Substitutions in a minibinder against a Lactobacillus crispatus protein

The target is a helix-turn-helix domain-containing protein from Lactobacillus crispatus.

Target sequence: MTIGQALRKIRQNLDLTQKEMAANIVTRPFYAKVEAGKSRISADKLAAILFEHDVDITYFYQLLRATYTSKQKKIESDLNNKMEQAFNVGKIDEIESCYQEILSQSHSKILKLRAMISVAYLKNKLNQIDPKIKKDLFPGFKIEVQH

Starting binder: MKKFKDLTFENLIEIADIVLDAFAVEFAASTGDPEEFKKAKKKYKKDLDKFIKKHSDDPEFLESAAEFMEQVLNQ

Folding the sequences together gives this model.
Amino acid sequence: MTIGQALRKIRQNLDLTQKEMAANIVTRPFYAKVEAGKSRISADKLAAILFEHDVDITYFYQLLRATYTSKQKKIESDLNNKMEQAFNVGKIDEIESCYQEILSQSHSKILKLRAMISVAYLKNKLNQIDPKIKKDLFPGFKIEVQH
Amino acid sequence: MKKFKDLTFENLIEIADIVLDAFAVEFAASTGDPEEFKKAKKKYKKDLDKFIKKHSDDPEFLESAAEFMEQVLNQ
């Protein structure tokens, strides 16, 4: 949802008019434009409105996630969630699949390392950390043959 | 007997962040850039100190995490 759409949803759930939601923090006509996506609202004014009505901040920003999360960050979040689910049930093959997806789809050094460490932990084979991970994380890192 | 205390996925996330800092120190050392090396070491120590402080009431976990980090860093 956009900010305006999320505000409208929250206002309707609280059974408030636009005037009541605006709470003299902004004018009702300006608030109506914000809900419609026709005006921007400052972060200070948004915070004041949300706190005035005791809005669950975590819930409000969860409504915004699809609109304001970059495509790359969304891919990385989905991959991290898949890994956690596979780890919690101990399905090593699923974590290995997530690792390969991460290598092909993500630029996140930390996500690659988390996947590799999770696989190594579940396999109980810590000395099998792929030496190419250092080169992947830090281009120009020298790689030597492991014995 | 298990090699490590049973670690959650959240534990591995925290450990991975520390390992990444340690790899950054190794990389900075290999490039010979003293400012990058100093910065990387400072970040590693700061993050490690925070991690130890966060888990200071669980010495068994800290021992398991230290052993796991050492093995990962030694490849």
């Amino acid at each position: 949802m956009t900010i305006g759409q999320a505000l409208r949803k929250i206002r309707q759930n609280l059974d408030l008019t636009q005037k009541e939601m605006a709470a003299n923090i902004v004018t009702r006509p300006f608030y109506a434009k914000v809900e419609a996506g026709k005006s921007r609202i400052s972060a200070d004014k948004l915070a004041a409105i949300l706190f005035e009505h005791d809005v669950d901040i975590t819930y409000f920003y969860q409504l915004l996630r699809a609109t304001y999360t970059s495509k790359q960050k969304k891919i990385e979040s989905d991959l991290n969630n898949k890994m956690e689910q596979a780890f919690n049930v101990g399905k090593i093959d699923e974590i290995e699949s997530c690792y390969q997806e991460i290598l092909s789809q993500s630029h996140s050094k930390i996500l690659k390392l988390r996947a590799m460490i999770s696989v190594a932990y579940l396999k109980n084979k810590l000395n099998q950390i792929d030496p190419k991970i250092k080169k992947d994380l830090f281009p120009g890192f020298k790689i030597e043959v492991q014995h | 007997m298990k090699k490590f205390k049973d670690l959650t996925f959240e534990n591995l996330i925290e450990i991975a962040d520390i390992v990444l800092d340690a790899f950054a120190v190794e990389f900075a050392a290999s490039t010979g850039d003293p400012e990058e090396f100093k910065k990387a070491k400072k970040k590693y120590k700061k993050d490690l100190d925070k991690f130890i402080k966060k888990h200071s009431d669980d010495p068994e976990f800290l021992e398991s995490a230290a052993e796991f980090m050492e093995q990962v860093l030694n490849q």

All structures and binding outcomes here are computed predictions, and none comes from an experiment.

1. Problem: F9, in the binder's second helix, rests against target M83, E84 and F87. What is F9K likely to do to binding? Solution: Likely diminish it greatly, so the starting design remains the reference, the best so far. No reliable complex emerges. A charged side chain probably cannot replace a ring beside M83 and F87, even with acidic E84 nearby.

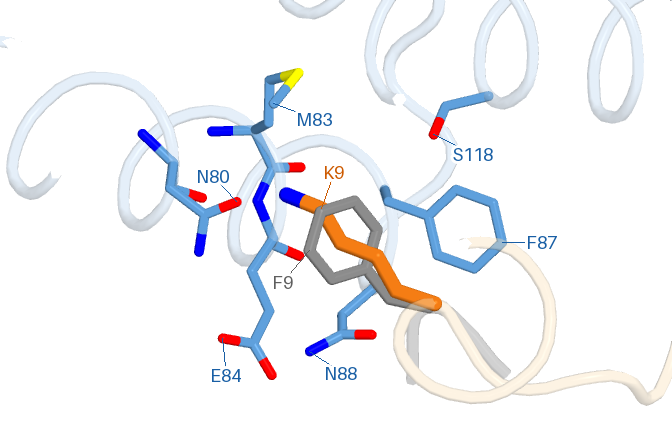
F9K overlaid on the reference pose near target M83, E84 and F87, with the old side chain gray, the new one orange and target residues blue. Throughout, dashed lines are the polar contacts of just the one model drawn; the description keeps to bonds found in a majority of the models.

2. Problem: In the same helix, D17 forms a salt bridge with target R114, while E26 forms one with K134 and touches F141. D17V+E26W: keep or toss? Solution: Toss; predicted binding worsens sharply. The binder's placement becomes uncertain. Losing both charge pairs is a plausible cause, but the two effects cannot be separated.

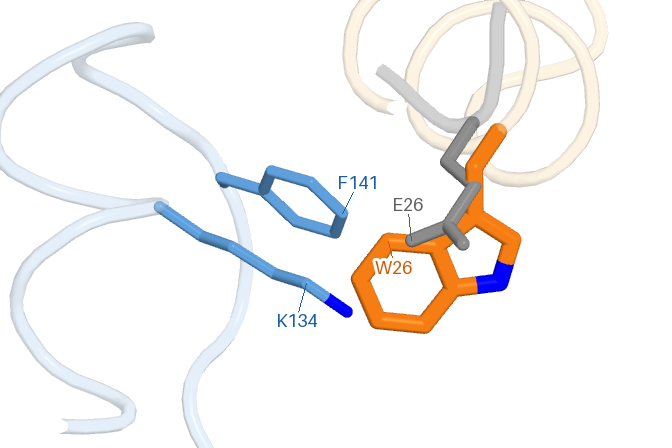
E26W overlaid on the reference pose beside target K134 and F141.

3. Problem: Does F9M, replacing the ring against target M83, E84 and F87 with a flexible chain, favour binding or disfavour it? Solution: The prediction strongly disfavours it, so F9 stays. There is no dependable pose. Methionine is nonpolar too, which suggests that hydrophobicity alone is not enough here.

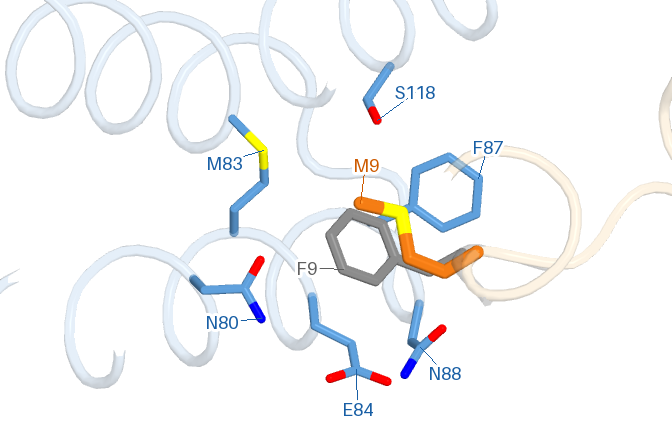
F9M near target M83, E84 and F87.

4. Problem: Binder F27, late in the second helix, lies against target F138 and F141. How would F27G change the interaction? Solution: It is predicted to weaken it and is dropped. The complex is poorly defined. Glycine offers the two target rings no side chain and may also loosen the helix.

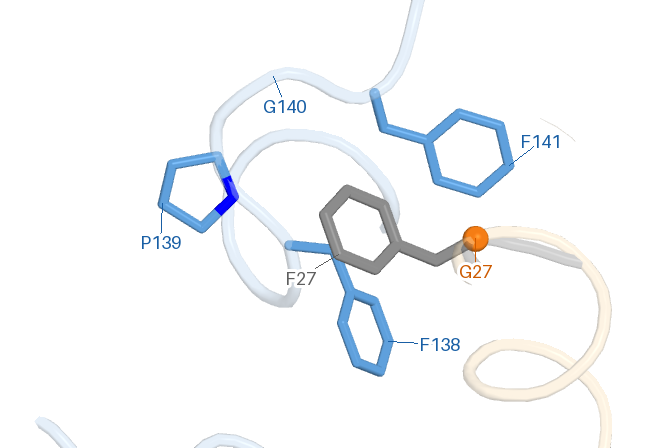
F27G overlaid on the reference pose near target F138 and F141.

5. Problem: Is F9S, which puts a small polar group where the ring meets target M83, E84 and F87, harmful or helpful to the complex? Solution: Very harmful in the prediction, and it is set aside. No clear binding arrangement appears. Serine presumably leaves most of this patch uncovered.

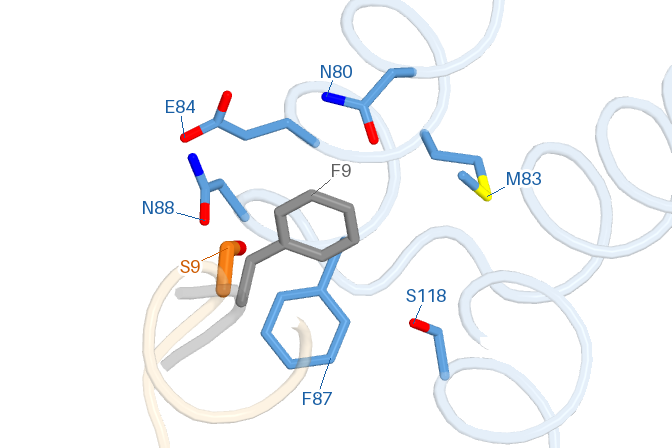
F9S overlaid on the reference pose near target M83, E84 and F87.

6. Problem: Binder A16 sits against target L113 and R114, and F27 against F138 and F141. What is A16G+F27M likely to do to binding? Solution: Likely diminish it severely; the reference stands. The pose is unresolved. Lost packing, a more flexible helix or the missing ring could each contribute, and neither substitution is tested alone.

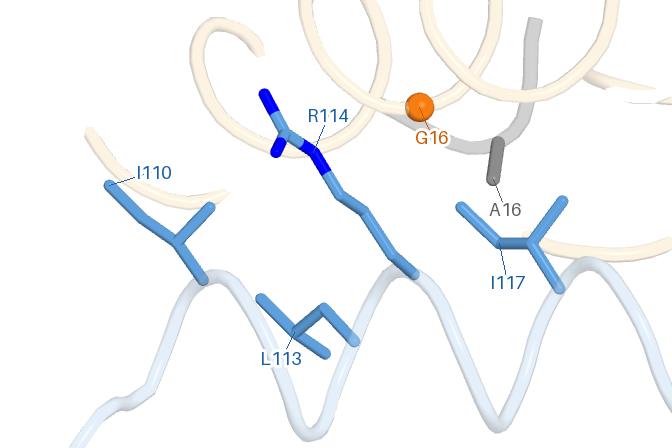
A16G near target L113, R114 and I117.

7. Problem: F27I puts a branched aliphatic side chain in place of the ring touching target F138 and F141. Keep or toss? Solution: Toss; computed binding is far worse. The binder finds no trustworthy position. Isoleucine probably cannot reproduce the broad contact between aromatic rings.

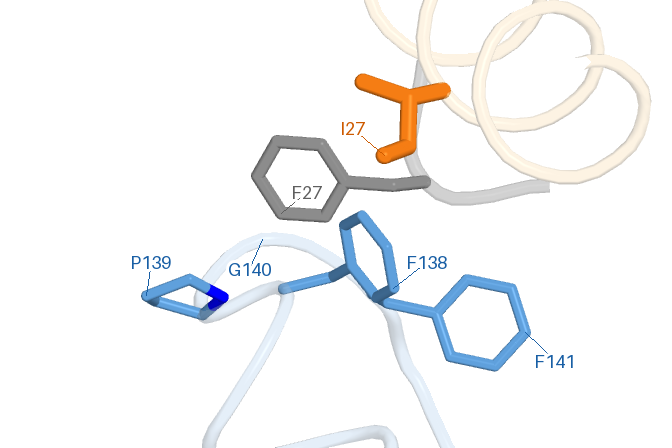
F27I near target F138 and F141.

8. Problem: Does the smaller F27V, at the same contact with target F138 and F141, favour binding or disfavour it? Solution: It is predicted to disfavour it, so F27 stays. Again no pose is reliable. Every replacement here removes the ring, a likely shared cause, though the contacts do not explain why valine and glycine cost less than isoleucine.

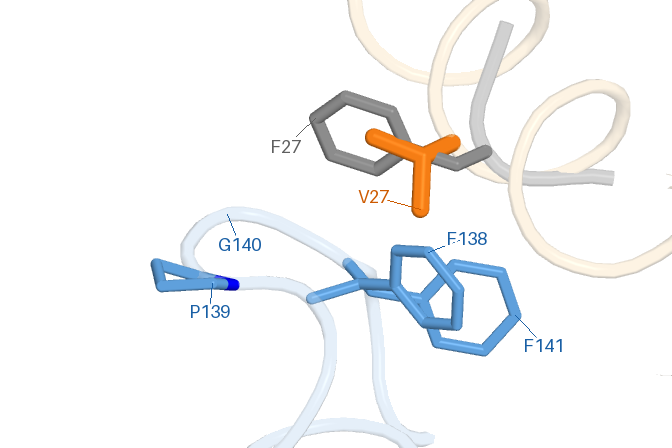
F27V near target F138 and F141.

9. Problem: F68, in the binder's fourth helix, touches target I117, Y121 and L126. How would F68M change the interaction? Solution: It is expected to strengthen it, and this variant becomes the reference. M68 keeps Y121 and L126 but gives up I117. Elsewhere, binder K5 gains a backbone hydrogen bond to Y121, F23 reaches L113, and Q75 meets Q128. The flexible methionine may let the surrounding surfaces settle together.

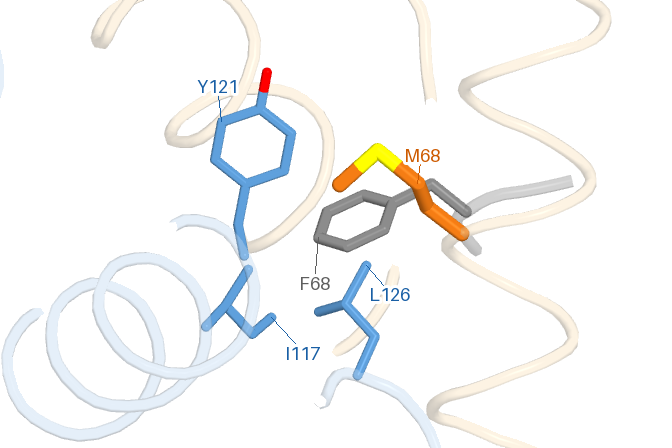
F68M near target I117, Y121 and L126.

10. Problem: Binder L20, midway along the second helix, contacts target K109, I110, L113 and F138. Is L20Y harmful or helpful? Solution: Neither; it is modelled as roughly neutral and is not adopted at this step. Y20 retains those partners and adds L137. There seems to be room for a ring, but wider contact need not mean better binding.

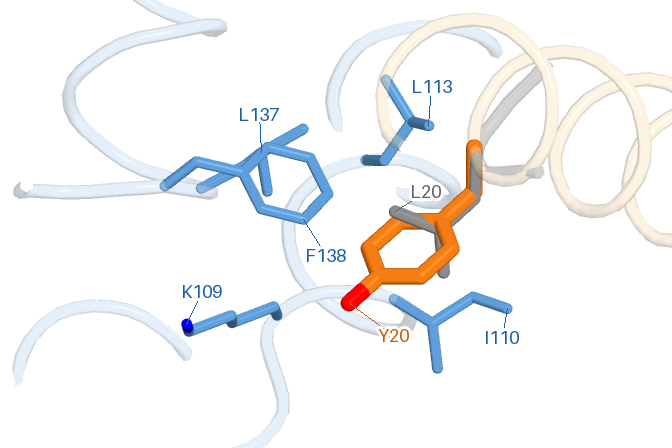
L20Y near target K109, I110, L113, L137 and F138.

11. Problem: What is F9V, a compact nonpolar replacement for the ring on target M83, E84 and F87, likely to do to binding? Solution: Likely diminish it drastically, so F9 remains. No convincing complex forms. With lysine, methionine and serine faring similarly, this patch appears to need a large, flat side chain.

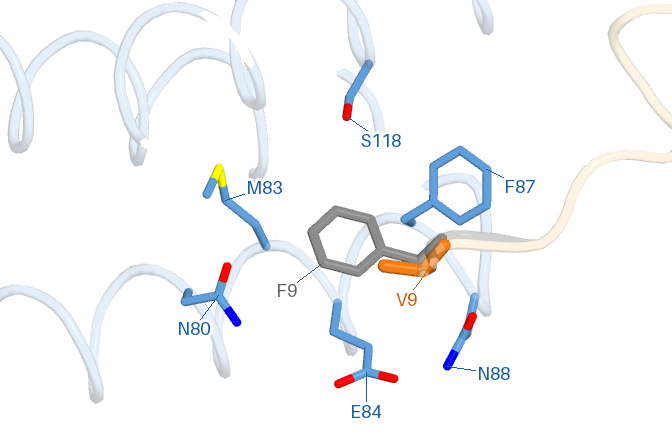
F9V overlaid on the reference pose near target M83, E84 and F87.

12. Problem: Binder F23, in the second helix, lies against target L113, K134 and L137. F23Y: keep or toss? Solution: Either; predicted binding is about the same, and the reference keeps F23. Y23 touches the same residues, suggesting that the ring does the packing and the hydroxyl is simply tolerated.

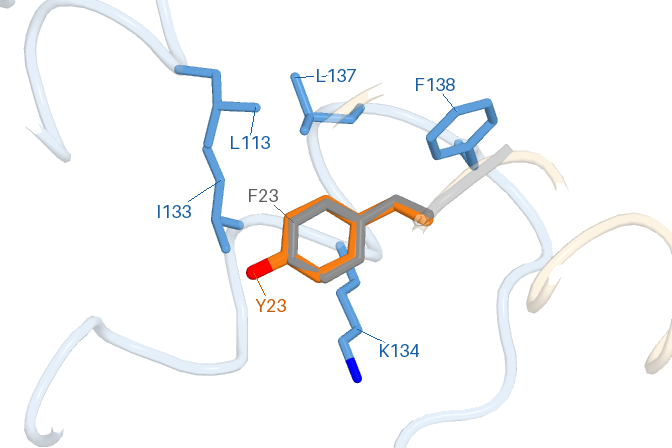
F23Y near target L113, K134 and L137.

13. Problem: Binder M1, at the chain's tip, has no lasting target contact, while L20 touches K109, I110, L113 and F138. Does M1S+L20Y favour binding or disfavour it? Solution: The prediction favours it, and both substitutions enter the reference. Y20 keeps the leucine's partners, and binder A16 gains target I117. Since L20Y alone is neutral, M1S or the combination seems to matter, but S1 makes no steady contact to explain how.

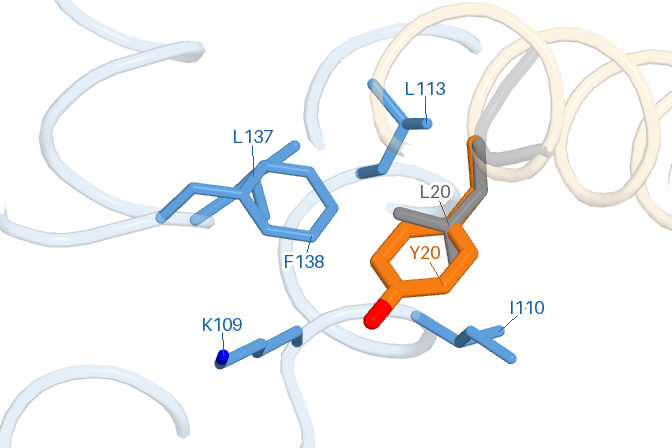
L20Y near target K109, I110, L113 and F138.

14. Problem: Binder E26 pairs with target K134 and touches F141, while V72, in the fourth helix, rests on L126 and I129. How would E26T+V72S change the interaction? Solution: It is predicted to weaken it greatly and is discarded. T26 keeps F141 but loses the salt bridge, and S72 only grazes I117, I129 and K134. Binder A16, F23 and F27 lose I117, L137 and F141, respectively. The missing charge, the missing nonpolar packing or both may loosen the interface.

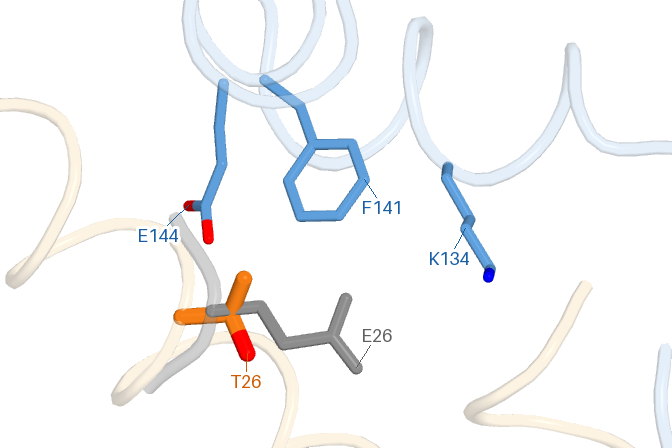
E26T near target K134, F141 and E144.

15. Problem: D6, in the binder's first helix, just brushes target Y121, and Q71, in the fourth, touches L126. Is D6S+Q71N harmful or helpful? Solution: Neither, by the prediction, so the reference is unchanged. S6 still brushes Y121, and N71 touches L126 and N127. Binder L7 loses its backbone hydrogen bond to Y121, and F23 loses F138. These small gains and losses may offset one another.

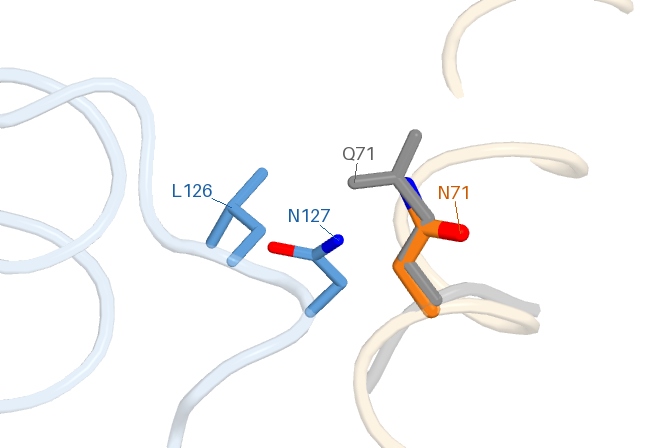
Q71N near target L126 and N127.

16. Problem: Binder I13, in the second helix, leans on target R114. What is I13N likely to do to binding? Solution: Likely enhance it, and it joins the reference. N13 still contacts R114, while binder F23 loses L137. A polar amide may suit the arginine's surroundings better than isoleucine, but no new contact accounts for the gain.

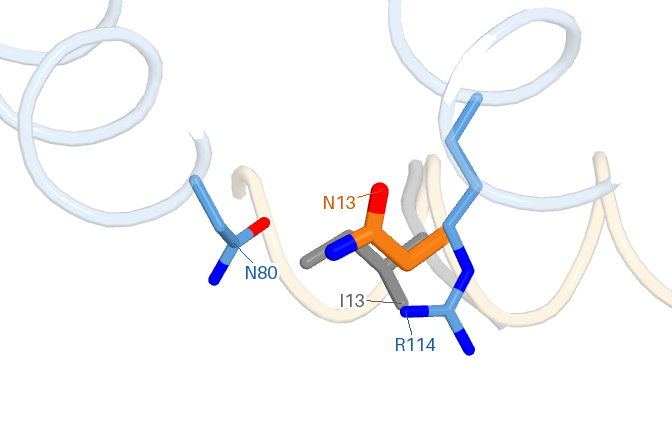
I13N near target N80 and R114.

17. Problem: Binder Y20 now covers target K109, I110, L113, L137 and F138. Y20D: keep or toss? Solution: Toss; modelled binding falls steeply. D20 reaches only I110 and L113, while binder A16 loses I117 and V72 loses L126. A short, charged side chain probably suits this mostly nonpolar patch poorly, whereas leucine and tyrosine both cover it.

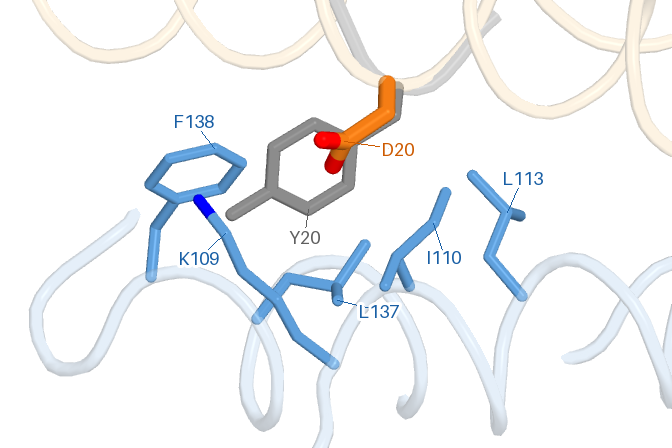
Y20D near target K109, I110, L113, L137 and F138.

18. Problem: In the second helix, L12 nestles against target F87, S118 and Y121, and S30 skims F141. Does L12H+S30R favour binding or disfavour it? Solution: The prediction heavily disfavours it, and neither is kept. H12 retains the same neighbours. R30 rests on F141, hydrogen-bonds to the K142 backbone and forms a salt bridge with E144. Burying a polar histidine between aromatic residues may outweigh those additions, though the pair leaves the cause open.

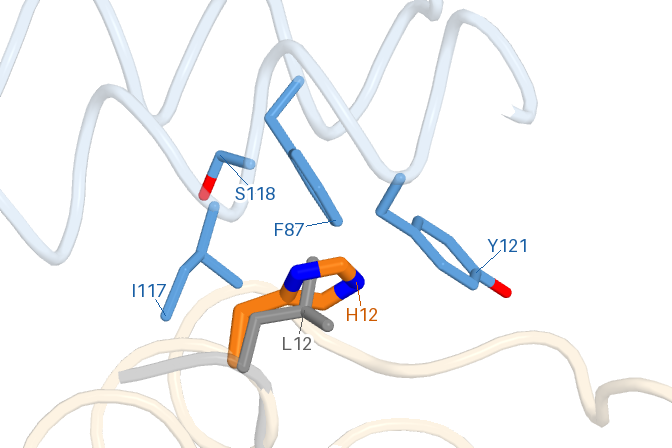
L12H near target F87, S118 and Y121.

The best design carries M1S+I13N+L20Y+F68M. It is predicted to bind far better than the start, with a confidently modelled interface.

Final binder: SKKFKDLTFENLNEIADIVYDAFAVEFAASTGDPEEFKKAKKKYKKDLDKFIKKHSDDPEFLESAAEMMEQVLNQ

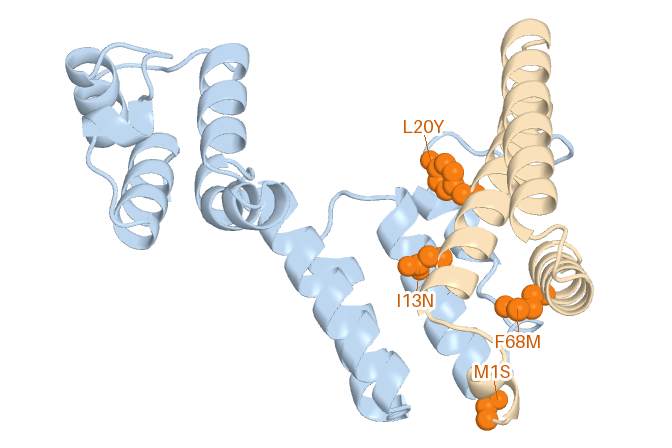
The final complex, with the target pale blue, the binder pale orange and the side chains that differ from the start as orange spheres.

The predictions favour a binder whose second helix presents phenylalanine at two sites: position 9 against target M83, E84 and F87, and position 27 against F138 and F141. Between them, position 20 suits a large hydrophobic side chain, leucine or tyrosine, and position 23 accepts phenylalanine or tyrosine. Asparagine is preferred to isoleucine at 13, beside target R114. In the fourth helix, methionine is preferred to phenylalanine at 68, against target Y121 and L126.

The predictions also support keeping the acidic binder residues D17 and E26 opposite target R114 and K134, along with nonpolar L12, A16 and V72, although these are only changed in pairs of substitutions. They argue against removing the ring at 9 or 27, placing aspartate at 20, or assuming that extra contacts alone will improve binding.